The target is the Coenzyme Q-binding protein COQ10 START domain-containing protein from Aspergillaceae.

Target sequence: MIETQVEIAAPPSKVREVLLDFSKYPEWHVSTFHLLKAKNSTKTLATLIPGDVICCGIDGMKFDAKITENSENLFQWQGPPVAGLVAGLHSFYILSTKDGSATILKQTEEFTGALAFLMGPSLLGRKLVGQYRRFNADLKRRVEELESKDGTAAGAYNT

Starting minibinder: GLELSLKLQIYVEKLENGLYKATLEIYLSSKDEDKDDYQEFRMTIERESKDKDAELKFFKKIEKRVRKVFDKAAKQLSDANGNVNFKKVN

Structure prediction before any mutation:
């Protein structure tokens, strides 16, 4: 299990908006998440519902996954087993702090299957943890930059 | 139908600092045309050491385990679904 998190000085709705707008990723994120797209061209990441397909490219992994949750506090997909050998349940928890002015973004992944041992900390797992932490930091930087501009323009009352 | 592919490569290069970098490349994919479904796992594991033979031995153990797991899975799918195309590339 990979578990990473970061605190972002912005409300959860802003974090979710930036997370789900993949078209803007090249402006703030360099490498790990290089494809996130609704398979059905009439949908966006924001309009996906459980059972819908998301096309993912994450580092050297490319797959079509099924959305399991897409709510205000959780964006989650189940990667299918590659030949029944390895699959990941990937989660972005978007959790409000007590007053709603900040977010705990928690990114996790659970690996299953006969090749899940490749994701161990002495093999691929350490690299993935670092990559997910870097993504969290990039997202934090982007959201906080945007929120500081929007907050001053919008009166800055977050409850 | 279902198509499975596995490619495993091990190689070693000597670095300018006198260490050896051993690399294991893993490519695993499955394609199911009936479901319009494609998954790909393409990853590399790199290790640096003065002892290239120890790193090669370690990666050969991992390669053997991956190949054994893949062969078992391919056989089980072939037995359950009839013909399954699979490809080993080295």
């Amino acid at each position: 299990m990979i578990e990473t998190q970061v605190e972002i000085a912005a409300p959860p709705s802003k974090v979710r908006e930036v997370l789900l707008d993949f078209s803007k990723y090249p402006e703030w994120h360099v490498s790990t998440f290089h494809l996130l797209k609704a398979k059905n061209s009439t949908k966006t990441l924001a309009t996906l519902i459980p059972g819908d397909v998301i096309c993912c490219g994450i580092d050297g992994m490319k797959f079509d996954a099924k959305i399991t949750e897409n709510s205000e506090n959780l964006f989650q997909w189940q990667g299918p087993p590659v030949a029944g050998l390895v699959a990941g349940l990937h989660s972005f928890y978007i959790l409000s702090t007590k007053d709603g002015s900040a977010t705990i973004l928690k990114q996790t992944e659970e690996f299953t299957g006969a090749l899940a041992f490749l994701m161990g900390p002495s093999l691929l797992g350490r690299k993935l943890v670092g990559q997910y932490r870097r993504f969290n930091a990039d997202l934090k930087r982007r959201v906080e930059e945007l929120e500081s501009k929007d907050g001053t323009a919008a009166g800055a009352y977050n409850t | 139908g279902l198509e499975l592919s596995l490619k495993l490569q091990i190689y070693v290069e000597k670095l300018e600092n006198g260490l050896y970098k051993a690399t294991l490349e893993i490519y695993l994919s499955s394609k199911d045309e009936d479901k319009d479904d494609y998954q790909e796992f393409r990853m590399t594991i790199e290790r640096e050491s003065k002892d290239k033979d120890a790193e090669l031995k370690f990666f050969k153990k991992i390669e053997k385990r991956v190949r054994k797991v893949f062969d078992k899975a391919a056989k089980q799918l072939s037995d359950a679904n009839g013909n399954v195309n699979f490809k080993k590339v080295n």

Nothing here was measured experimentally; all structures and binding effects are computational predictions.

## Design 1: F41->I/R42->Y

On binder strand 3, F41 packed against target M61, M119 and L124, while R42 touched target G60 and shared a backbone hydrogen bond with it. When the pair was modeled, the stability of the complex was essentially unaffected, so the starting design remained the baseline. I41 touched target M61 and V82, and Y42 kept the backbone bond. Trading one hydrophobic contact for another probably cost little.

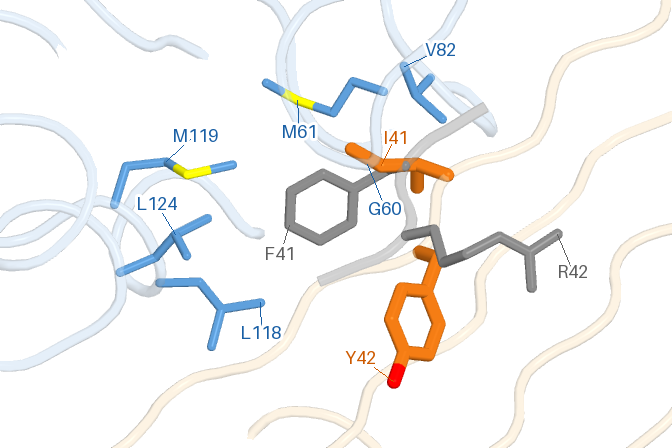
F41->I/R42->Y near target G60, M61 and V82, with old side chains gray, new ones orange and target residues blue. In every panel, a dashed line is a polar contact in that particular model; the discussion ignores those that don't recur across predictions.

## Design 2: R42->L/T44->D

Binder R42 paired with target G60, and T44, further along the strand, only grazed target L124 and K127. Predicted affinity fell relative to the baseline. The G60 bond disappeared, the binder shifted, and its L28 lost target V82 and L85. Disturbed strand pairing may explain the drop, though neither substitution was tested alone.

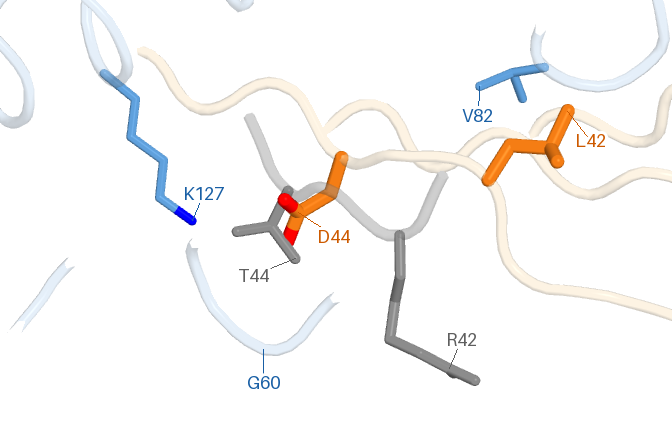
R42->L/T44->D with target G60, V82 and K127.

## Design 3: E40->K/I45->L

Also on strand 3, E40 lay against target K62, bonded backbone to backbone, and I45 touched target L123 and L124. This binder was predicted to be looser than the baseline. K40 kept the bond but lost the packing, while L45 retained its partners. Placing a lysine beside a target lysine may have been unfavorable, but the altered shape at 45 could also have mattered.

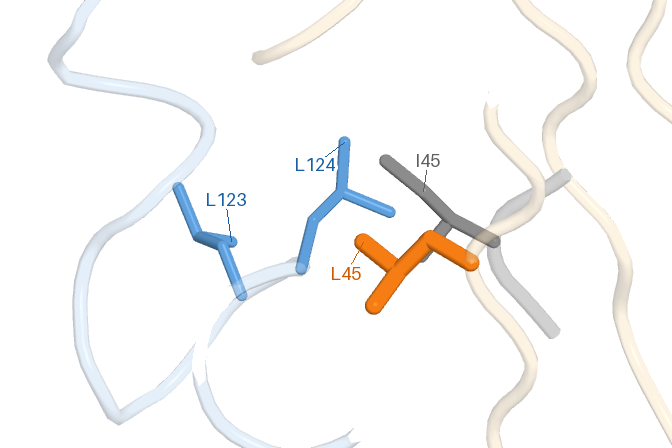
I45->L beside target L123 and L124.

## Design 4: F41->M/A54->G/K64->A

Binder F41 sat against target M61, M119 and L124, whereas A54 and K64 on helix 1 made no consistent target contact. Modeling these substitutions stabilized the complex, and all three entered the baseline. M41 touched target M61 and V86, binder L28 gained target A83, and the helix positions stayed off the interface. Flexible methionine may fit this hydrophobic patch better than a rigid ring, although indirect effects from the helix cannot be excluded.

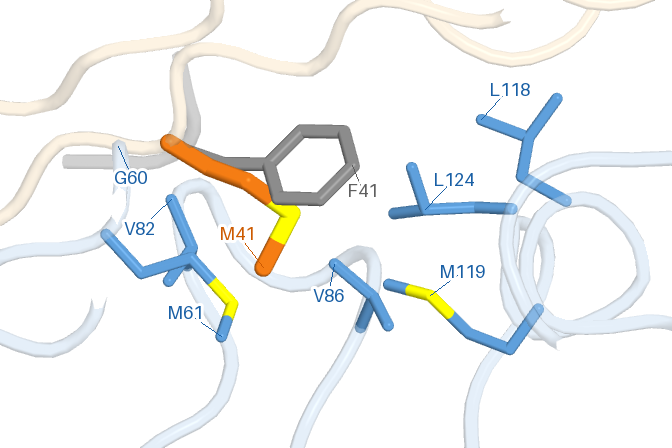
F41->M among target M61, V86, M119 and L124.

## Design 5: L28->A/S30->Q

On binder strand 2, L28 covered target V82, A83 and L85, and S30 touched A83 in the same loop. Computed affinity stayed level, and the baseline was kept. A28 hardly reached the loop, while Q30 maintained contact. Binder M41 picked up target L85 and binder M43 gained target M61 and M119, so repacking may have offset the missing leucine.

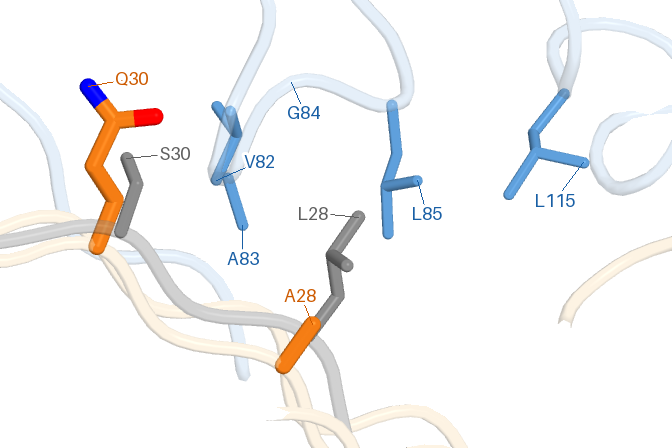
L28->A/S30->Q against target V82, A83 and L85.

## Design 6: R42->D

Binder R42 still rested on target G60 and hydrogen-bonded to its backbone. The prediction was a tighter binder, making this the new baseline. D42 preserved the bond, binder S30 gained one to the backbone of target A83, and binder M43 exchanged target L118 for D59 and G60. As a lone substitution, it earned the credit. An acid may suit a site containing target K62 and K127, but no salt bridge appeared, so the benefit could instead reflect the neighboring adjustments.

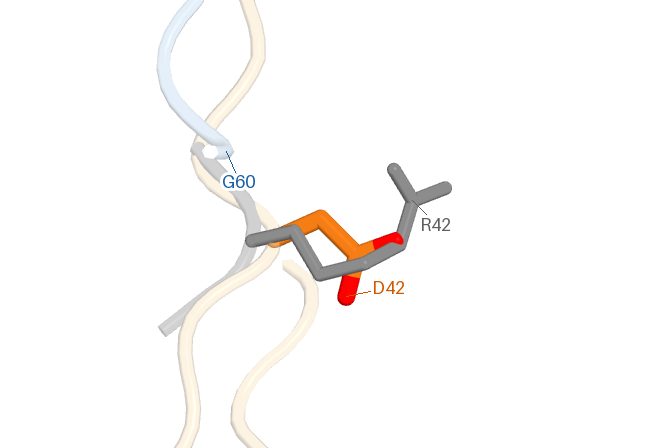
R42->D next to target G60.

## Design 7: Q39->E

Q39 on binder strand 3 nestled against target F63, P80 and V82. With glutamate modeled there, the complex was about as stable, and the baseline stood. E39 kept target P80 and V82 but lost F63, and binder S30 lost its hydrogen bond. The similar size of the two side chains probably preserved enough of the fit.

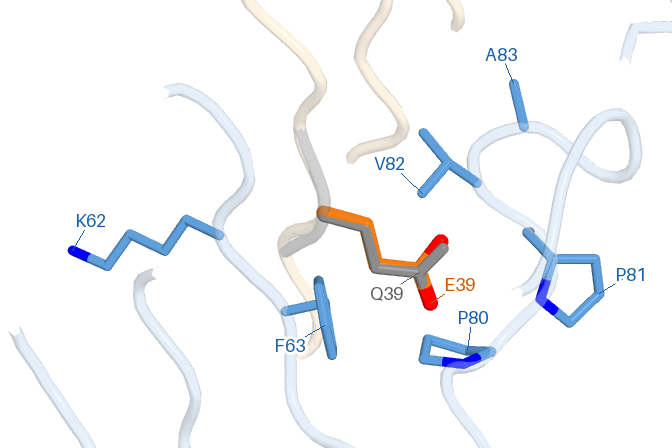
Q39->E with target F63, P80 and V82.

## Design 8: E40->Y/V66->T

Binder E40 now met target K62 only through the backbone, while V66 on helix 1 touched target L115 and L118. Predicted affinity rose, and both substitutions were carried forward. Y40 added packing against target K62 to the backbone bond, T66 retained only target L115, and binder M41 gained target M119. An aromatic ring lying along a lysine is plausible chemistry, but this comparison could not separate it from the helix change.

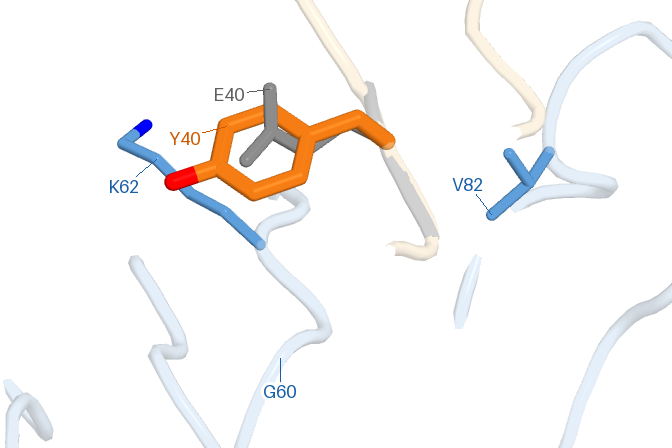
E40->Y near target G60, K62 and V82.

## Design 9: Y38->Q/I45->W/V69->W

On strand 3, Y38 brushed target K62 and I45 contacted target L123 and L124; on the helix, V69 contacted target A114 and L115. The binder was predicted to be far looser than the baseline. It could not be placed reliably on the target, leaving no new contacts to interpret. The tryptophans may have been too bulky for sites that had held small branched side chains.

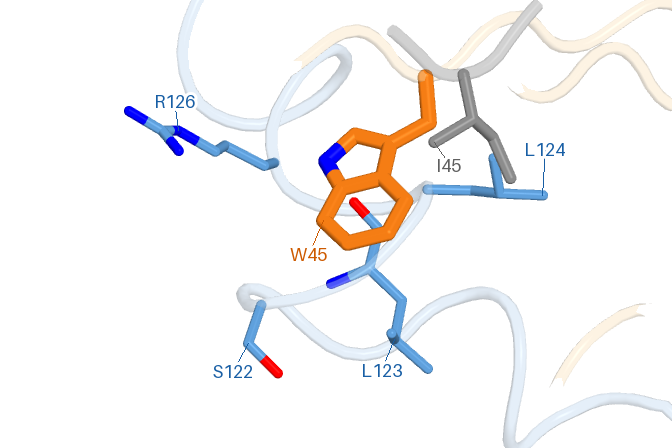
I45->W with target S122, L123, L124 and R126.

## Design 10: M41->Y/R65->H

Binder M41 touched target M61 and M119, and R65 on the helix leaned on target F117. In the model, this pair destabilized the complex. Y41 additionally reached target F63, V82 and V86, and H65 kept its partner, but binder M43 lost target D59 and G60. The ring may have gained its contacts by displacing the neighboring strand segment, although histidine could share the blame.

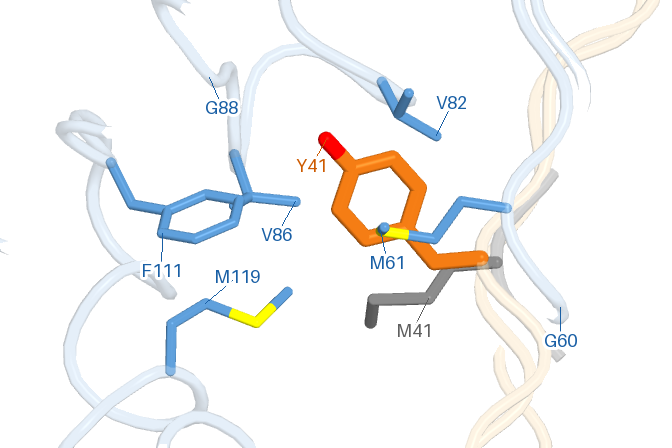
M41->Y among target M61, V82, V86 and M119.

## Design 11: T44->A/A73->K

By now binder T44 hydrogen-bonded to target K127, and A73 on the helix touched target L85. Affinity was computed to rise, so this became the baseline. A44 gave up the hydrogen bond, while K73 spanned target G84 and L85. Binder M41 gained target V86, and binder L28 lost target L85. The long lysine side chain may cover the loop better than alanine, though its contribution was not isolated.

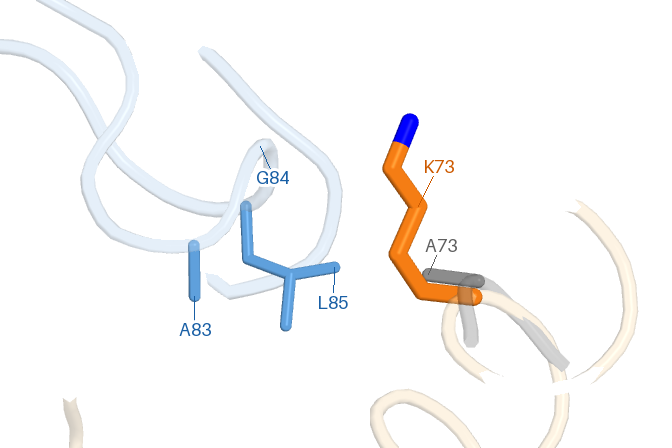
A73->K beside target A83, G84 and L85.

## Design 12: L4->I/Q39->E

L4 on binder strand 1 touched target A83, and Q39 lay against target F63, P80 and V82. Expected binding was on par with the baseline, which was retained. I4 kept its contact, and E39 lost target V82 but hydrogen-bonded to the backbone of target D64. These exchanges apparently balanced out, and glutamate again offered no evident advantage.

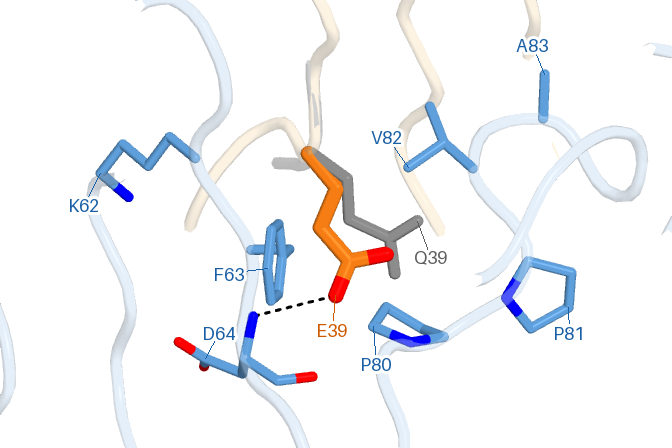
Q39->E with target F63, D64, P80 and V82.

## Design 13: L4->I/Y40->E

Binder L4 contacted target A83, while Y40 covered target G60 and K62. The modeled complex was essentially unaffected, and the baseline kept its tyrosine. I4 held its contact, and E40 kept only the backbone bond to target K62. Unless I4 compensated, the ring was dispensable here, which cautions against crediting it alone for design 8.

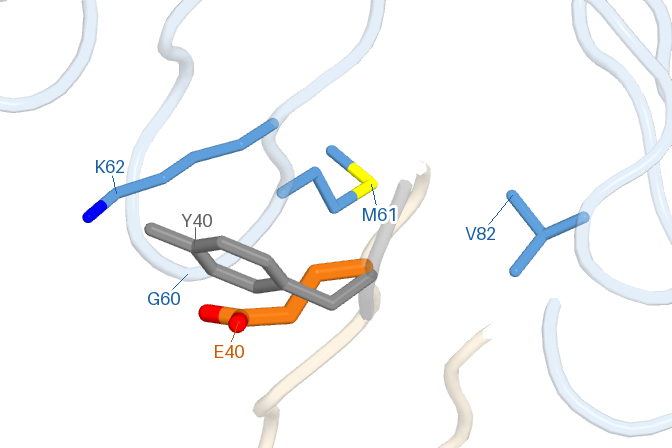
Y40->E near target G60, M61 and K62.

## Design 14: M43->Q/V69->I

M43 on strand 3 contacted target D59, G60, M61, L124 and L128, and binder V69 touched target A114 and L115. Predicted affinity stayed level, so neither substitution was adopted. Q43 kept target L124 and hydrogen-bonded to target D59 and K127, while I69 also reached target F117. Polar bonds and slightly more helix bulk may have made up for the lost methionine packing.

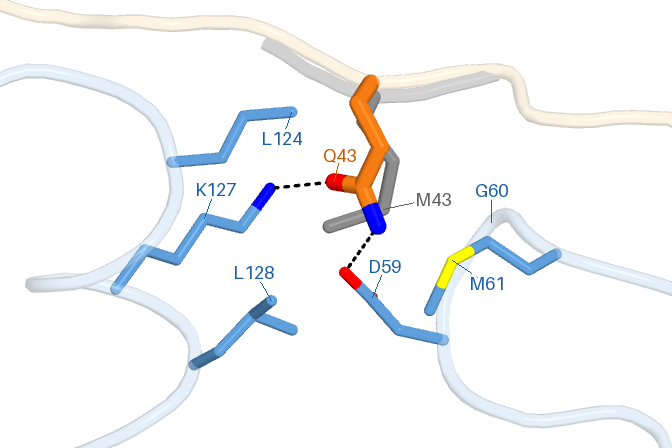
M43->Q among target D59, L124, K127 and L128.

## Design 15: R47->D/R65->E/F70->I

R47 on strand 3 skimmed target S122, while helix residues R65 and F70 touched target F117 and L85, respectively. The prediction was a much looser binder. D47 formed a salt bridge with target R126, E65 stayed on target F117, and I70 moved to target L115. Meanwhile, binder M41 lost target V86, M119 and L124. Poorer central packing probably outweighed the salt bridge, but no single substitution can be blamed.

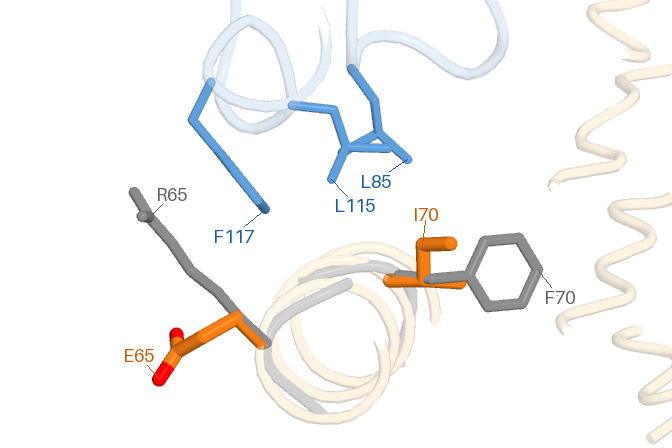
F70->I/R65->E with target L85, L115 and F117.

## Design 16: S29->N/I45->K

S29 on strand 2 made glancing contact with target A83, and binder I45 sat on target L123 and L124. When these substitutions were modeled, the complex was destabilized. N29 had no lasting contact, and K45 kept target L123 but lost L124 and approached target R126. Reduced hydrophobic packing and repulsion between positive charges are the likely causes.

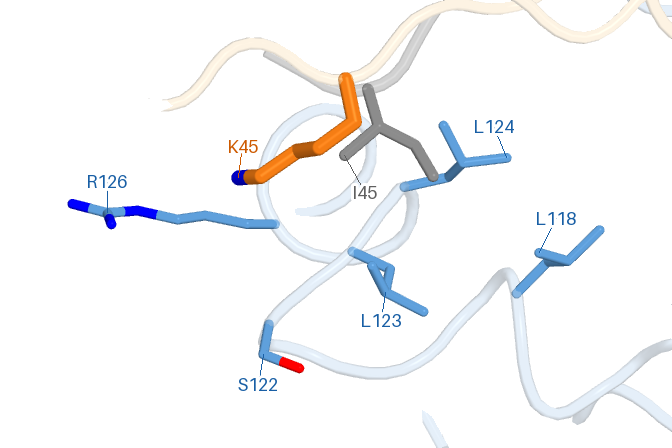
I45->K near target L123, L124 and R126.

## The final design and what the predictions favor

Design 11 was the best overall, with far better predicted binding than the start. It carried E40->Y/F41->M/R42->D/T44->A/A54->G/K64->A/V66->T/A73->K.

Final sequence: GLELSLKLQIYVEKLENGLYKATLEIYLSSKDEDKDDYQYMDMAIERESKDKDGELKFFKKIEARTRKVFDKKAKQLSDANGNVNFKKVN

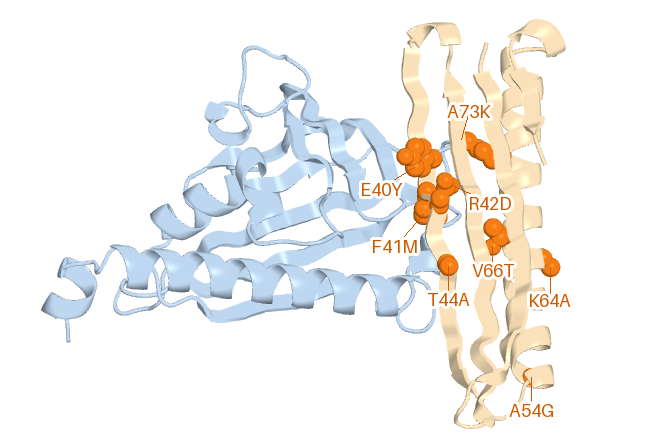
The final complex, with the target pale blue, the binder pale orange and side chains that differ from the start as orange spheres.

The predictions favor a binder whose strand 3 pairs with the target backbone, position 40 with target K62 and position 42 with target G60. Aspartate beat arginine at 42, the only gain traced to one substitution. Position 40 accepted tyrosine or glutamate, and 39 accepted glutamine or glutamate.

Around that pairing, the models favor moderately sized hydrophobic side chains: methionine at 41 against target M61, V86, M119 and L124, and isoleucine at 45 against target L123 and L124. Position 43 could either pack as methionine or hydrogen-bond as glutamine. Binder L4, L28, S30, F70 and K73 covered the target loop from V82 to L85, while binder R65, T66 and V69 covered target A114, L115 and F117.

The things to avoid are less certain, since each came with other substitutions. Predicted binding fell in every design that replaced binder I45 or R65, and in those with lysine at 40, tyrosine at 41 or tryptophan at 69. Extra contacts or a new salt bridge did not rescue those designs, so the predictions favor protecting the backbone pairing and its surrounding hydrophobic fit first.